Q: The target is a DUF3221 domain-containing protein from Bacillaceae.

Target sequence: MKKYLIFSFILFFLLPTGCSVKGEYDIKGTVMEVESSSILVEDEKLGLIWLSLPDGTDGRDFEKGQSVTVWTDGKVRESYPLQGTALNIEIIK

Starting antibody Fv, each chain numbered sequentially: VH: EVQLVQSGAEVKKPGESLKISCKGSGYTNYFVLIGWVRQMPGKGLEWMGIIDLNRDQKRYSPSFQGQVTISADKSITTAYLQWSSLKASDTAMYYCARLYFGPSNTSIHWGQGTLVTVSS VL: DIVMTQTPLSSPVTLGQPASISCRSSQSLDDDNGNSSLYWLQQRPGQPPRLLIYEASNRASGVPDRFSGSGAGTDFTLKISRVEAEDVGVYYCMQNYPDPITFGGGTKVEIK

Folding the sequences together gives this model.
């Protein structure tokens, strides 16, 4: 029955994680460089990408070697390194 | 400050192997991008390839793919350029460069060059 | 690969007079934000190259203000407002959009 499938699906996602569900990030990687309005991140798939930071975020609050997850506007300039825009960033401990 | 020191000049014969080095200092351990450039006598600059020193990830310009090997030893912050079998046409000056292409700043720091002479 | 075409091949200039070097790329070097991935290098006789201009128009640290870059899209210019003896050398344009990096053929500036 469809009702039982929906219930099982919801229970599976809520119980195993123990955490709130977030939207899927676009980039996960290591901070390689910091500037006041941008950070350089190395993502396993994309490689090196400069990410311009949202208003109110200072790149100097990040440190080289930190792991981050980033949500972007989906646009990438194909320079070397790549360039994109971060809409939200979370530091992974 | 960033400094790159290349190995000394080489005089070789066709068919011999060669490995030249580029040792860097004065930059972060997390990200170092090193490129190799060839300049044949009296000619312009030619981009050969790039390596991320710490991750040993490399990209070759198409005309150099399969012609040379770019490698790195991150424990001594050194990049290498290597030929298995030199040709007379490999006679050139070889530069390494540390590349930084930032959104508000670009810097390029060059090694002094390694002259390779290949003749009978 | 992006082909970079420089003109002229040689630019003999009277000391104190201006010089102008053109670089044309086989496709646009601009991004959606209007930035151009075009760079100018100087190579003095017997020396490694030196970065002069980055992103088409920005002078690198320590570069005198007599050097200026301009252009967008496929057409770029390096100007030296008053050529000095120390400006003798070969000038290269370089692009970093897209990979791989490619150079122009070079322009020799010399005093006549």
């Amino acid at each position: 029955m469809k009702k039982y499938l929906i219930f099982s699906f919801i229970l599976f996602f809520l119980l195993p994680t123990g955490c709130s569900v977030k939207g899927e990030y676009d980039i996960k990687g290591t901070v390689m460089e910091v500037e006041s309005s941008s950070i350089l991140v190395e993502d396993e798939k994309l490689g090196l990408i400069w990410l311009s930071l949202p208003d109110g975020t200072d790149g100097r609050d990040f440190e080289k070697g930190q792991s981050v997850t980033v949500w972007t506007d989906g646009k990438v300039r194909e320079s070397y390194p790549l360039q994109g825009t971060a809409l939200n960033i979370e530091i992974i401990k | 400050e960033v400094q790159l020191v290349q190995s000394g000049a080489e005089v070789k014969k066709p068919g011999e192997s060669l490995k030249i080095s580029c040792k860097g200092s004065g930059y972060t351990n997390y990200f170092v991008l090193i490129g190799w450039v060839r300049q044949m006598p009296g000619k312009g600059l030619e981009w050969m390839g790039i390596i991320d020193l710490n991750r040993d990830q490399k990209r070759y310009s198409p005309s150099f793919q399969g012609q040379v090997t770019i490698s790195a030893d991150k424990s001594i912050t050194t990049a290498y350029l290597q030929w298995s079998s030199l040709k007379a046409s490999d006679t050139a000056m070889y530069y390494c460069a540390r590349l930084y292409f930032g959104p508000s700043n670009t810097s390029i720091h060059w090694g002094q060059g390694t002259l390779v002479t290949v003749s009978s | 690969d992006i082909v970079m075409t420089q003109t002229p091949l040689s630019s003999p200039v009277t000391l104190g007079q201006p010089a102008s070097i053109s670089c044309r790329s086989s496709q646009s070097l601009d991004d959606d934000n209007g930035n151009s991935s075009l760079y100018w290098l100087q190579q003095r006789p017997g020396q490694p190259p030196r970065l002069l201009i980055y992103e088409a128009s920005n002078r690198a640290s320590g570069v005198p203000d007599r050097f200026s870059g301009s252009g967008a899209g496929t057409d770029f210019t390096l100007k030296i407002s008053r050529v000095e003896a120390e400006d003798v050398g070969v000038y290269y344009c370089m692009q970093n959009y897209p990979d791989p990096i490619t150079f122009g053929g070079g322009t020799k500036v010399e005093i006549k």

A: All structures and binding effects described here are computed predictions, not laboratory measurements.

Q: Round 1 makes two edits, light Asp31Tyr and light Ser37Asp. Do they improve complementarity with the target?

A: No, predicted binding is about the same, so the starting design remains the baseline. Light Asp31 in CDR-L1 forms a salt bridge with target Arg77, and tyrosine keeps the packing but loses the charge pair. Meanwhile light position 37 goes from grazing that arginine to forming its own salt bridge. One bridge may simply replace the other.

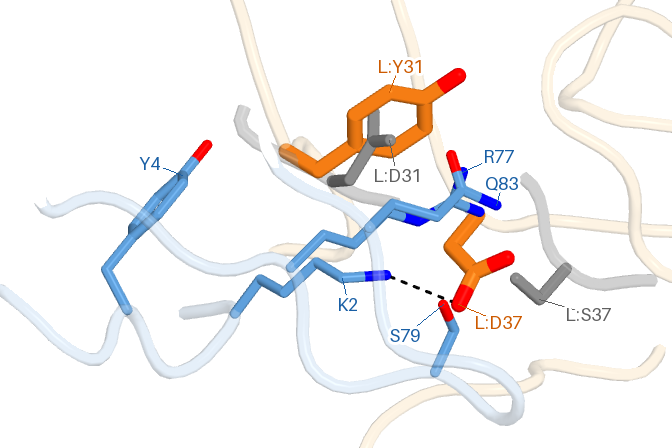
Light Asp31Tyr and Ser37Asp near target Arg77, Ser79 and Gln83, with old side chains gray, new ones orange and target residues blue. Here and below, any dashes link polar atoms that lie close in one sampled model; the description keeps to bonds found in a majority of the models.

Q: Round 2 pairs heavy Gly102Leu with light Pro98Lys. Is that a gain in affinity?

A: Yes, predicted affinity improves greatly, and both edits enter the baseline. Heavy Gly102 in CDR-H3 only skims target Glu35 and Trp50, whereas leucine packs against both and against target Glu33. Light position 98 has only a glancing contact with target Glu78 before and after.

The pose also shifts. Heavy Asn29 gains a hydrogen bond to target Glu33, heavy Leu33 moves from target Tyr80 to Leu48 and Pro81, and heavy Tyr100 loses its contacts with target Glu35 and Trp50. Filling space beside the tryptophan is a plausible benefit, but removing a proline could also reshape CDR-L3, so neither edit gets sole credit.

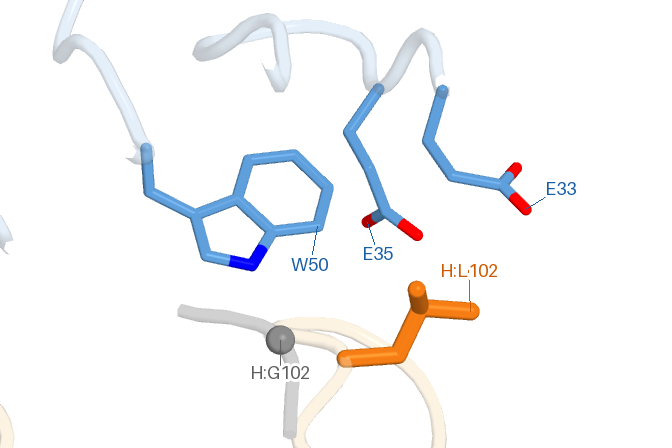
Heavy Gly102Leu with target Glu33, Glu35 and Trp50.

Q: In round 3, would the heavy Phe101Tyr variant bind less well than the baseline?

A: Yes, it is predicted to bind far less well, and phenylalanine stays. Both residues make a backbone hydrogen bond to target Trp50, and tyrosine also rests against target Pro81. Elsewhere, light Asp99 loses its packing and close charge contact with target Glu78. The added hydroxyl may be costly to bury, but the contacts do not explain so large a drop.

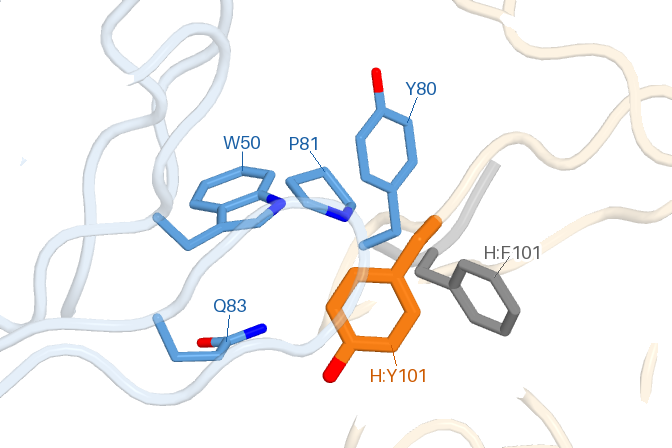
Heavy Phe101Tyr among target Trp50, Tyr80, Pro81 and Gln83.

Q: Would heavy Pro103Ile, in round 4, hurt how the antibody sticks?

A: Yes, it is predicted to hurt, so it is dropped. This CDR-H3 proline lies against target Glu35 and Trp50. Isoleucine loses that packing and makes a backbone hydrogen bond to the glutamate instead. The compact ring probably offers a fit, or a loop stiffness, that a branched side chain cannot match.

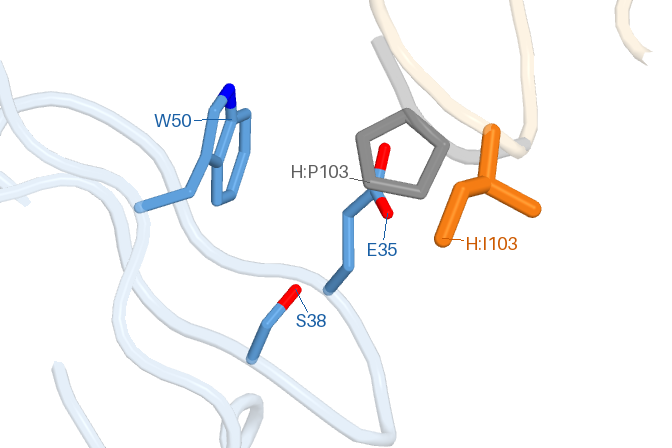
Heavy Pro103Ile beside target Glu35, Ser38 and Trp50.

Q: Round 5 is heavy Tyr30Ile. Does it improve the fit at the interface?

A: No, modelled binding is essentially unchanged, and the baseline stands. The CDR-H1 tyrosine packs against target Met32 and Lys64, while isoleucine reaches only the methionine. That suggests the lysine contact adds little.

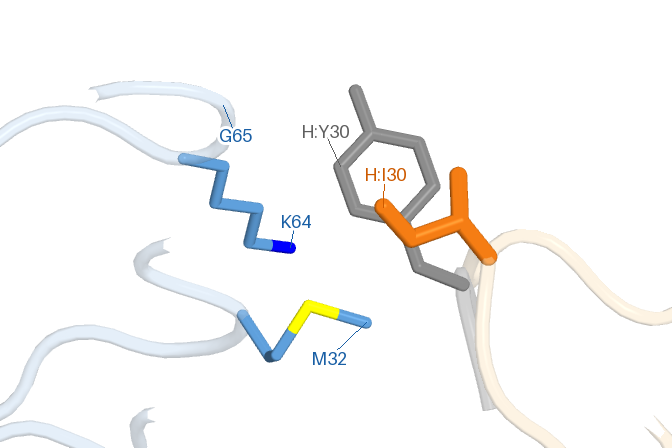
Heavy Tyr30Ile with target Met32, Lys64 and Gly65.

Q: Is heavy Arg59His, in round 6, a gain-of-affinity edit?

A: No, computed affinity stays about level, and arginine is retained. In CDR-H2 it hydrogen-bonds to the backbone of target Ser79 and leans on target Tyr80. Histidine keeps only the packing, while nearby contacts rearrange: heavy Leu33 gains packing on that tyrosine and light Asn96 loses it. Either flat side chain seems adequate beside the ring.

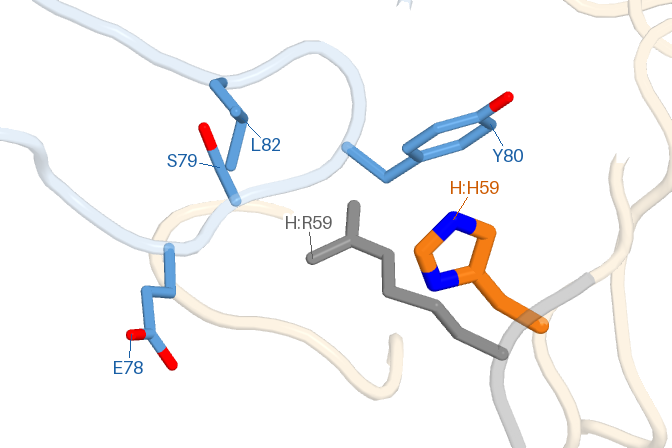
Heavy Arg59His near target Glu78, Ser79, Tyr80 and Leu82.

Q: Round 7 combines heavy Arg59Gln and heavy Leu102Phe. Would this variant bind less well than the baseline?

A: Yes, far less well by prediction, and neither edit is kept. In the baseline, the arginine contacts target Ser79 and Tyr80, and the leucine covers target Glu33, Glu35 and Trp50. The variant cannot be placed reliably on the target, so its contacts are unknown. Phenylalanine may be too bulky, but its effect cannot be separated from glutamine's.

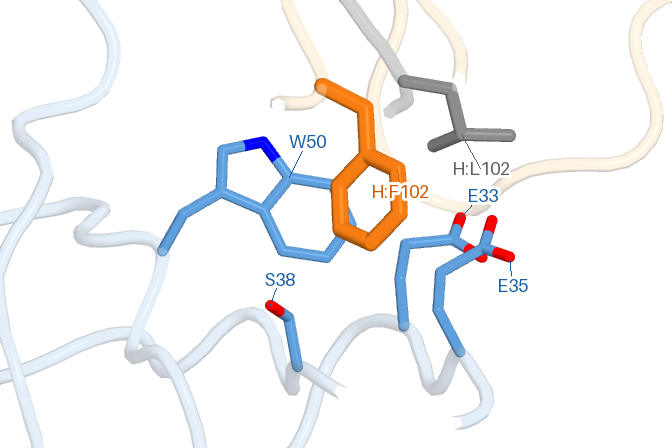
Heavy Leu102Phe with target Glu33, Glu35, Ser38 and Trp50.

Q: In round 8, would heavy Phe101Ser weaken the antibody's hold?

A: Yes, it is predicted to weaken it severely, so the baseline stays. The antibody adopts a different pose. In place of the backbone hydrogen bond to target Trp50, serine bonds to the backbone of target Tyr80 and Pro81 and touches target Gln83. These new bonds apparently cannot replace a large nonpolar ring, which may help seat CDR-H3.

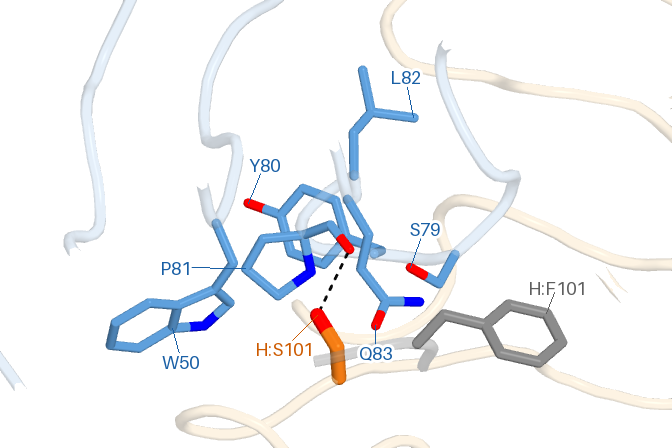
Heavy Phe101Ser near target Trp50, Tyr80, Pro81 and Gln83, with the old binder laid onto the new pose.

Q: Does heavy Ile50Asn improve complementarity in round 9?

A: No, predicted binding worsens, and isoleucine remains. This CDR-H2 residue packs against target Tyr80, whereas asparagine finds no lasting contact. The hydrogen bond from heavy Asn29 to target Glu33 also disappears. A polar amide is probably a poor substitute for hydrocarbon against this aromatic ring.

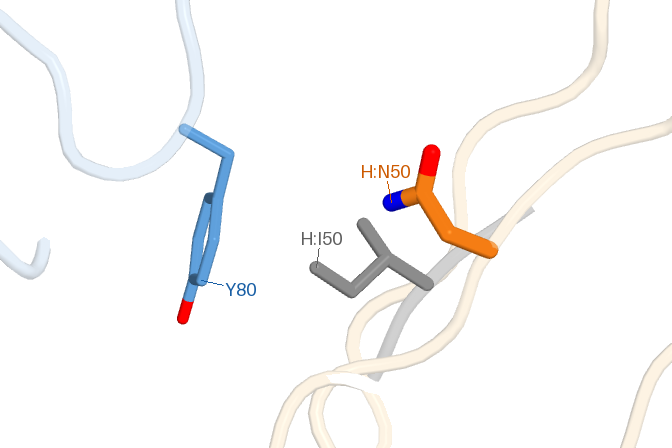
Heavy Ile50Asn beside target Tyr80.

Q: Round 10 brings heavy Ile50Val with light Ser37Asp. Do they raise affinity?

A: No, they reduce predicted affinity, and both are set aside. Valine still meets target Tyr80, with one carbon fewer. Light position 37 goes from hardly touching target Arg77 to a salt bridge with it and a hydrogen bond to target Gln83. Thinner packing or the cost of stripping water from aspartate could outweigh those additions, but the contacts do not settle it.

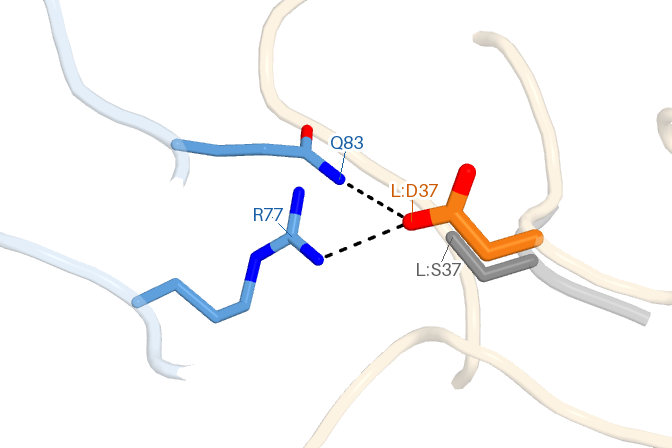
Light Ser37Asp with target Arg77 and Gln83.

Q: Would round 11's variant, heavy Leu33Phe plus heavy Phe101Trp, bind less well than the baseline?

A: Yes, it is expected to bind far less well, and neither edit carries forward. Heavy position 33 packs against target Leu48 and Pro81 either way. Heavy position 101 trades its backbone hydrogen bond to target Trp50 for a bond to the backbone of target Tyr80. The pose shifts, and heavy Asn29 and Phe31 both lose target Glu33. Two enlarged side chains may crowd this region.

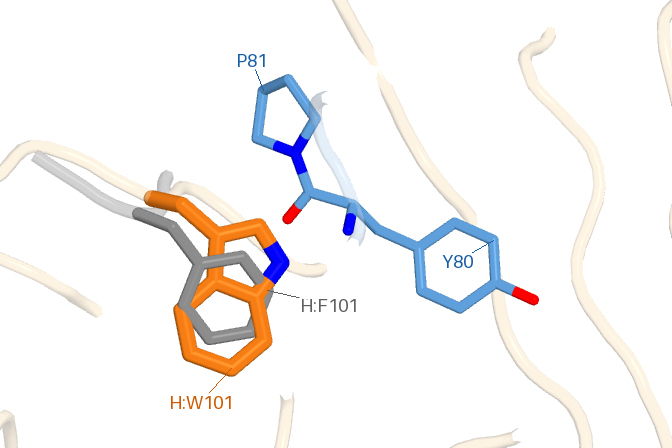
Heavy Phe101Trp next to target Tyr80 and Pro81.

Q: Round 12 has heavy Phe31Arg and light Ile101Tyr. Would they hurt binding?

A: Yes, they are predicted to hurt badly, and the baseline is unchanged. Heavy Phe31 in CDR-H1 covers target Met32, Glu33, Leu40 and Leu48, while light Ile101 in CDR-L3 meets target Tyr80. No trustworthy pose emerges for the variant. A charge on that largely hydrophobic patch could be responsible, as could extra bulk beside the target tyrosine.

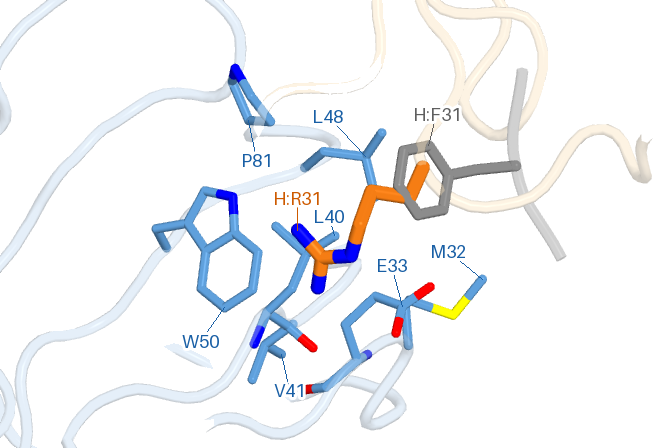
Heavy Phe31Arg near target Met32, Glu33, Leu40 and Leu48, with the variant laid onto the earlier design's pose.

Q: In round 13, does heavy Pro103Asp make the surfaces more complementary?

A: No, modelled binding worsens sharply, so proline stays. Like isoleucine, aspartate exchanges packing on target Glu35 and Trp50 for a backbone hydrogen bond to the glutamate. It also puts a negative charge close to that residue, and repulsion may explain why it fares worse than isoleucine.

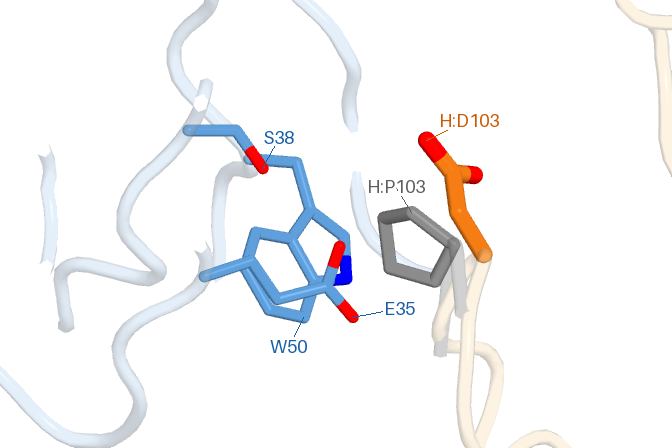
Heavy Pro103Asp beside target Glu35, Ser38 and Trp50.

Q: Round 14 is light Asp99Gly. Is it a gain-of-affinity edit?

A: Yes, predicted affinity improves, and glycine joins the baseline. The CDR-L3 aspartate packs against target Glu78 and Tyr80 and hydrogen-bonds to the tyrosine, but its charge sits close to the glutamate's. Glycine keeps only the existing backbone-to-backbone bond with target Glu78. Relief of repulsion plausibly outweighs the lost contacts, which include a salt bridge elsewhere between heavy Arg55 and target Glu42.

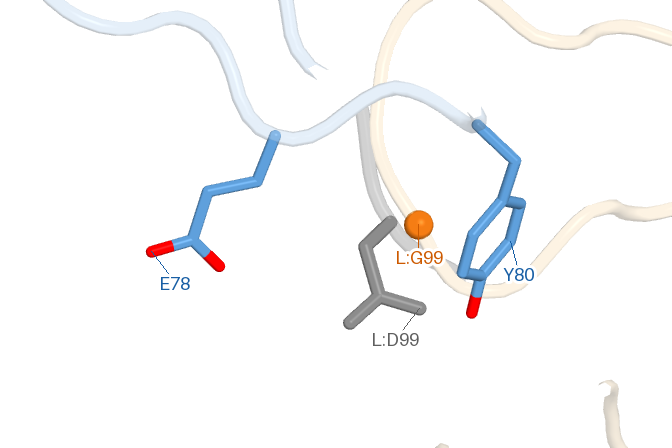
Light Asp99Gly with target Glu78 and Tyr80.

Q: Would the heavy Arg55Leu variant in round 15 bind less well than this baseline?

A: No, it is predicted to bind better, and it becomes the baseline. The CDR-H2 arginine, now without its salt bridge, packs against target Glu42, Glu44 and Gly47 and bonds to the backbone of target Asp43 and Glu44. Leucine keeps just the packing on the two glutamates. Alongside it, heavy Asn54 gains packing and a hydrogen bond with target Glu42, and heavy Gln57 bonds to the backbone of target Lys45. The shorter side chain may let its neighbours settle closer.

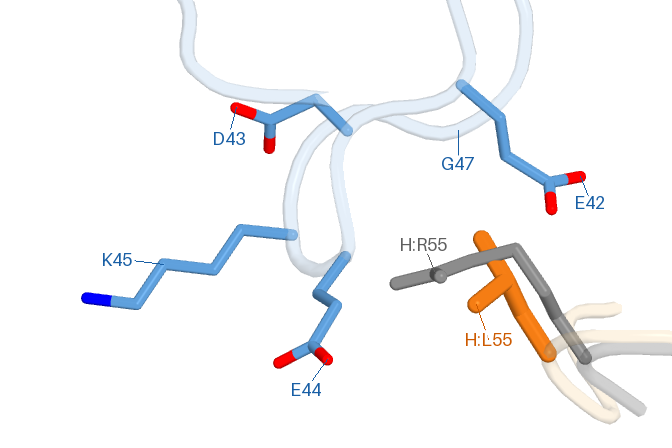
Heavy Arg55Leu along target Glu42, Asp43, Glu44, Lys45 and Gly47.

Q: Round 16 joins heavy Tyr30Thr with light Tyr97Asn. Would they loosen the antibody's grip?

A: Yes, predicted binding is weaker, so both tyrosines stay. Heavy Tyr30 here lies against target Met32, Lys64 and Gly65, while threonine merely brushes the methionine. Light Tyr97 has packing and a backbone hydrogen bond with target Arg77, while asparagine scarcely reaches target Arg77 and Ser79. Heavy Gln57 gains a bond to the backbone of target Gly47, but lost packing probably dominates. Neither edit's share is isolated.

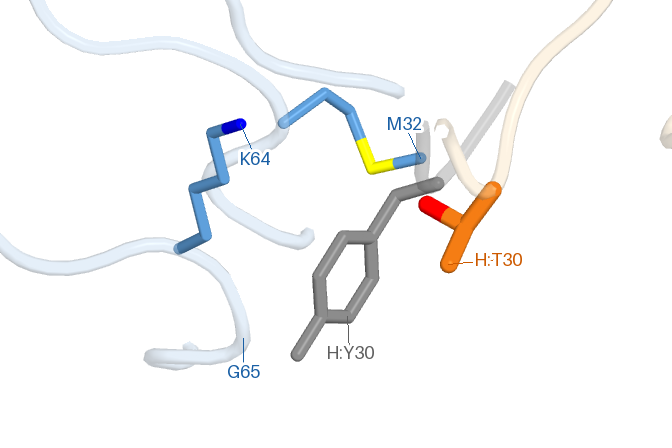
Heavy Tyr30Thr with target Met32, Lys64 and Gly65.

Q: Round 17 applies heavy Arg59His to the current baseline. Does it improve complementarity here?

A: No, computed binding is again about the same, and arginine is kept. It now packs against target Tyr80 and Leu82, while histidine contacts only the tyrosine. As in round 6, keeping that contact appears to be enough.

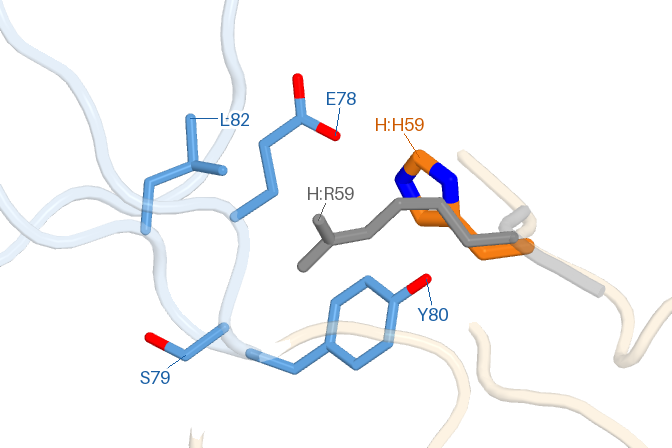
Heavy Arg59His among target Glu78, Ser79, Tyr80 and Leu82.

Q: Does light Asn33Gln, in round 18, bring a gain in affinity?

A: No, predicted affinity is about unchanged, and the edit is not adopted. The CDR-L1 asparagine only grazes target Ser52, and the longer glutamine makes no consistent contact. This position seems peripheral.

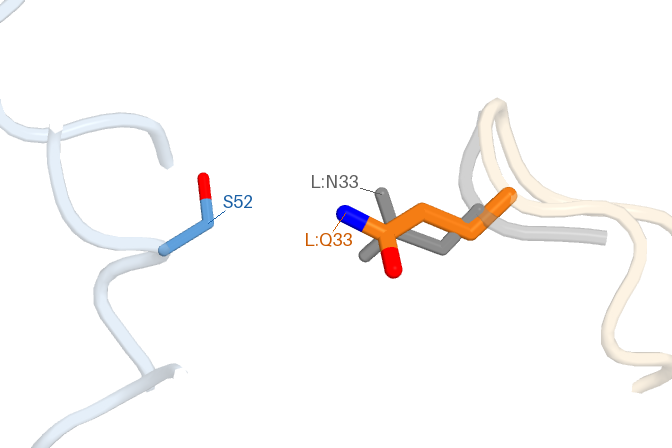
Light Asn33Gln near target Ser52.

Q: Which design is best overall?

A: The baseline from round 15, which is predicted to bind far better than the start. It carries heavy Arg55Leu, heavy Gly102Leu, light Pro98Lys and light Asp99Gly.

Its sequence: VH: EVQLVQSGAEVKKPGESLKISCKGSGYTNYFVLIGWVRQMPGKGLEWMGIIDLNLDQKRYSPSFQGQVTISADKSITTAYLQWSSLKASDTAMYYCARLYFLPSNTSIHWGQGTLVTVSS VL: DIVMTQTPLSSPVTLGQPASISCRSSQSLDDDNGNSSLYWLQQRPGQPPRLLIYEASNRASGVPDRFSGSGAGTDFTLKISRVEAEDVGVYYCMQNYKGPITFGGGTKVEIK

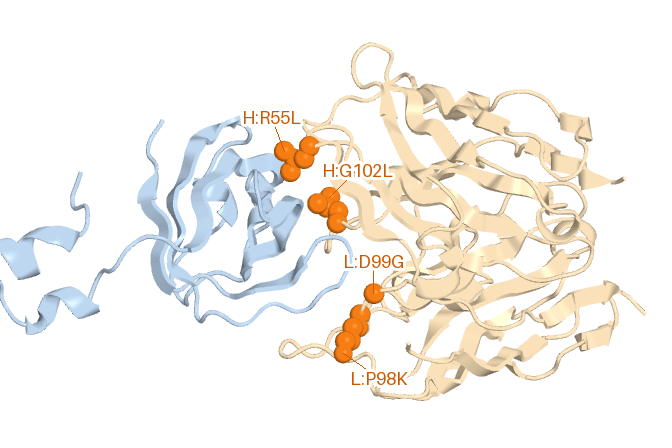
The whole final complex, with the target pale blue, the binder pale orange and side chains that differ from the start as orange spheres.

Q: What does this target want from a binder?

A: The predictions favor well-fitted nonpolar side chains on its strands: heavy Phe31 over target Met32, Leu40 and Leu48, and heavy Leu102 and Pro103 against target Trp50. Heavy position 101, between target Trp50 and Pro81, favors phenylalanine strongly over tyrosine or serine.

On the target loop from Arg77 to Pro81, they favor surrounding target Tyr80 with hydrophobic heavy Ile50 and light Ile101, hydrogen-bonding light Asn96, and arginine or histidine at heavy position 59. Light Tyr97 covers target Arg77, and light position 99 does better as glycine than as aspartate. Beside target Glu42 and Glu44, leucine at heavy position 55 is preferred to arginine, with polar neighbours supplying the hydrogen bonds.

The predictions argue against acidic side chains near target Glu35 or Glu78 and polar replacements for the main hydrophobic contacts. Less certainly, since the evidence comes from paired edits, they also disfavor extra bulk around target Trp50, Tyr80 and Pro81.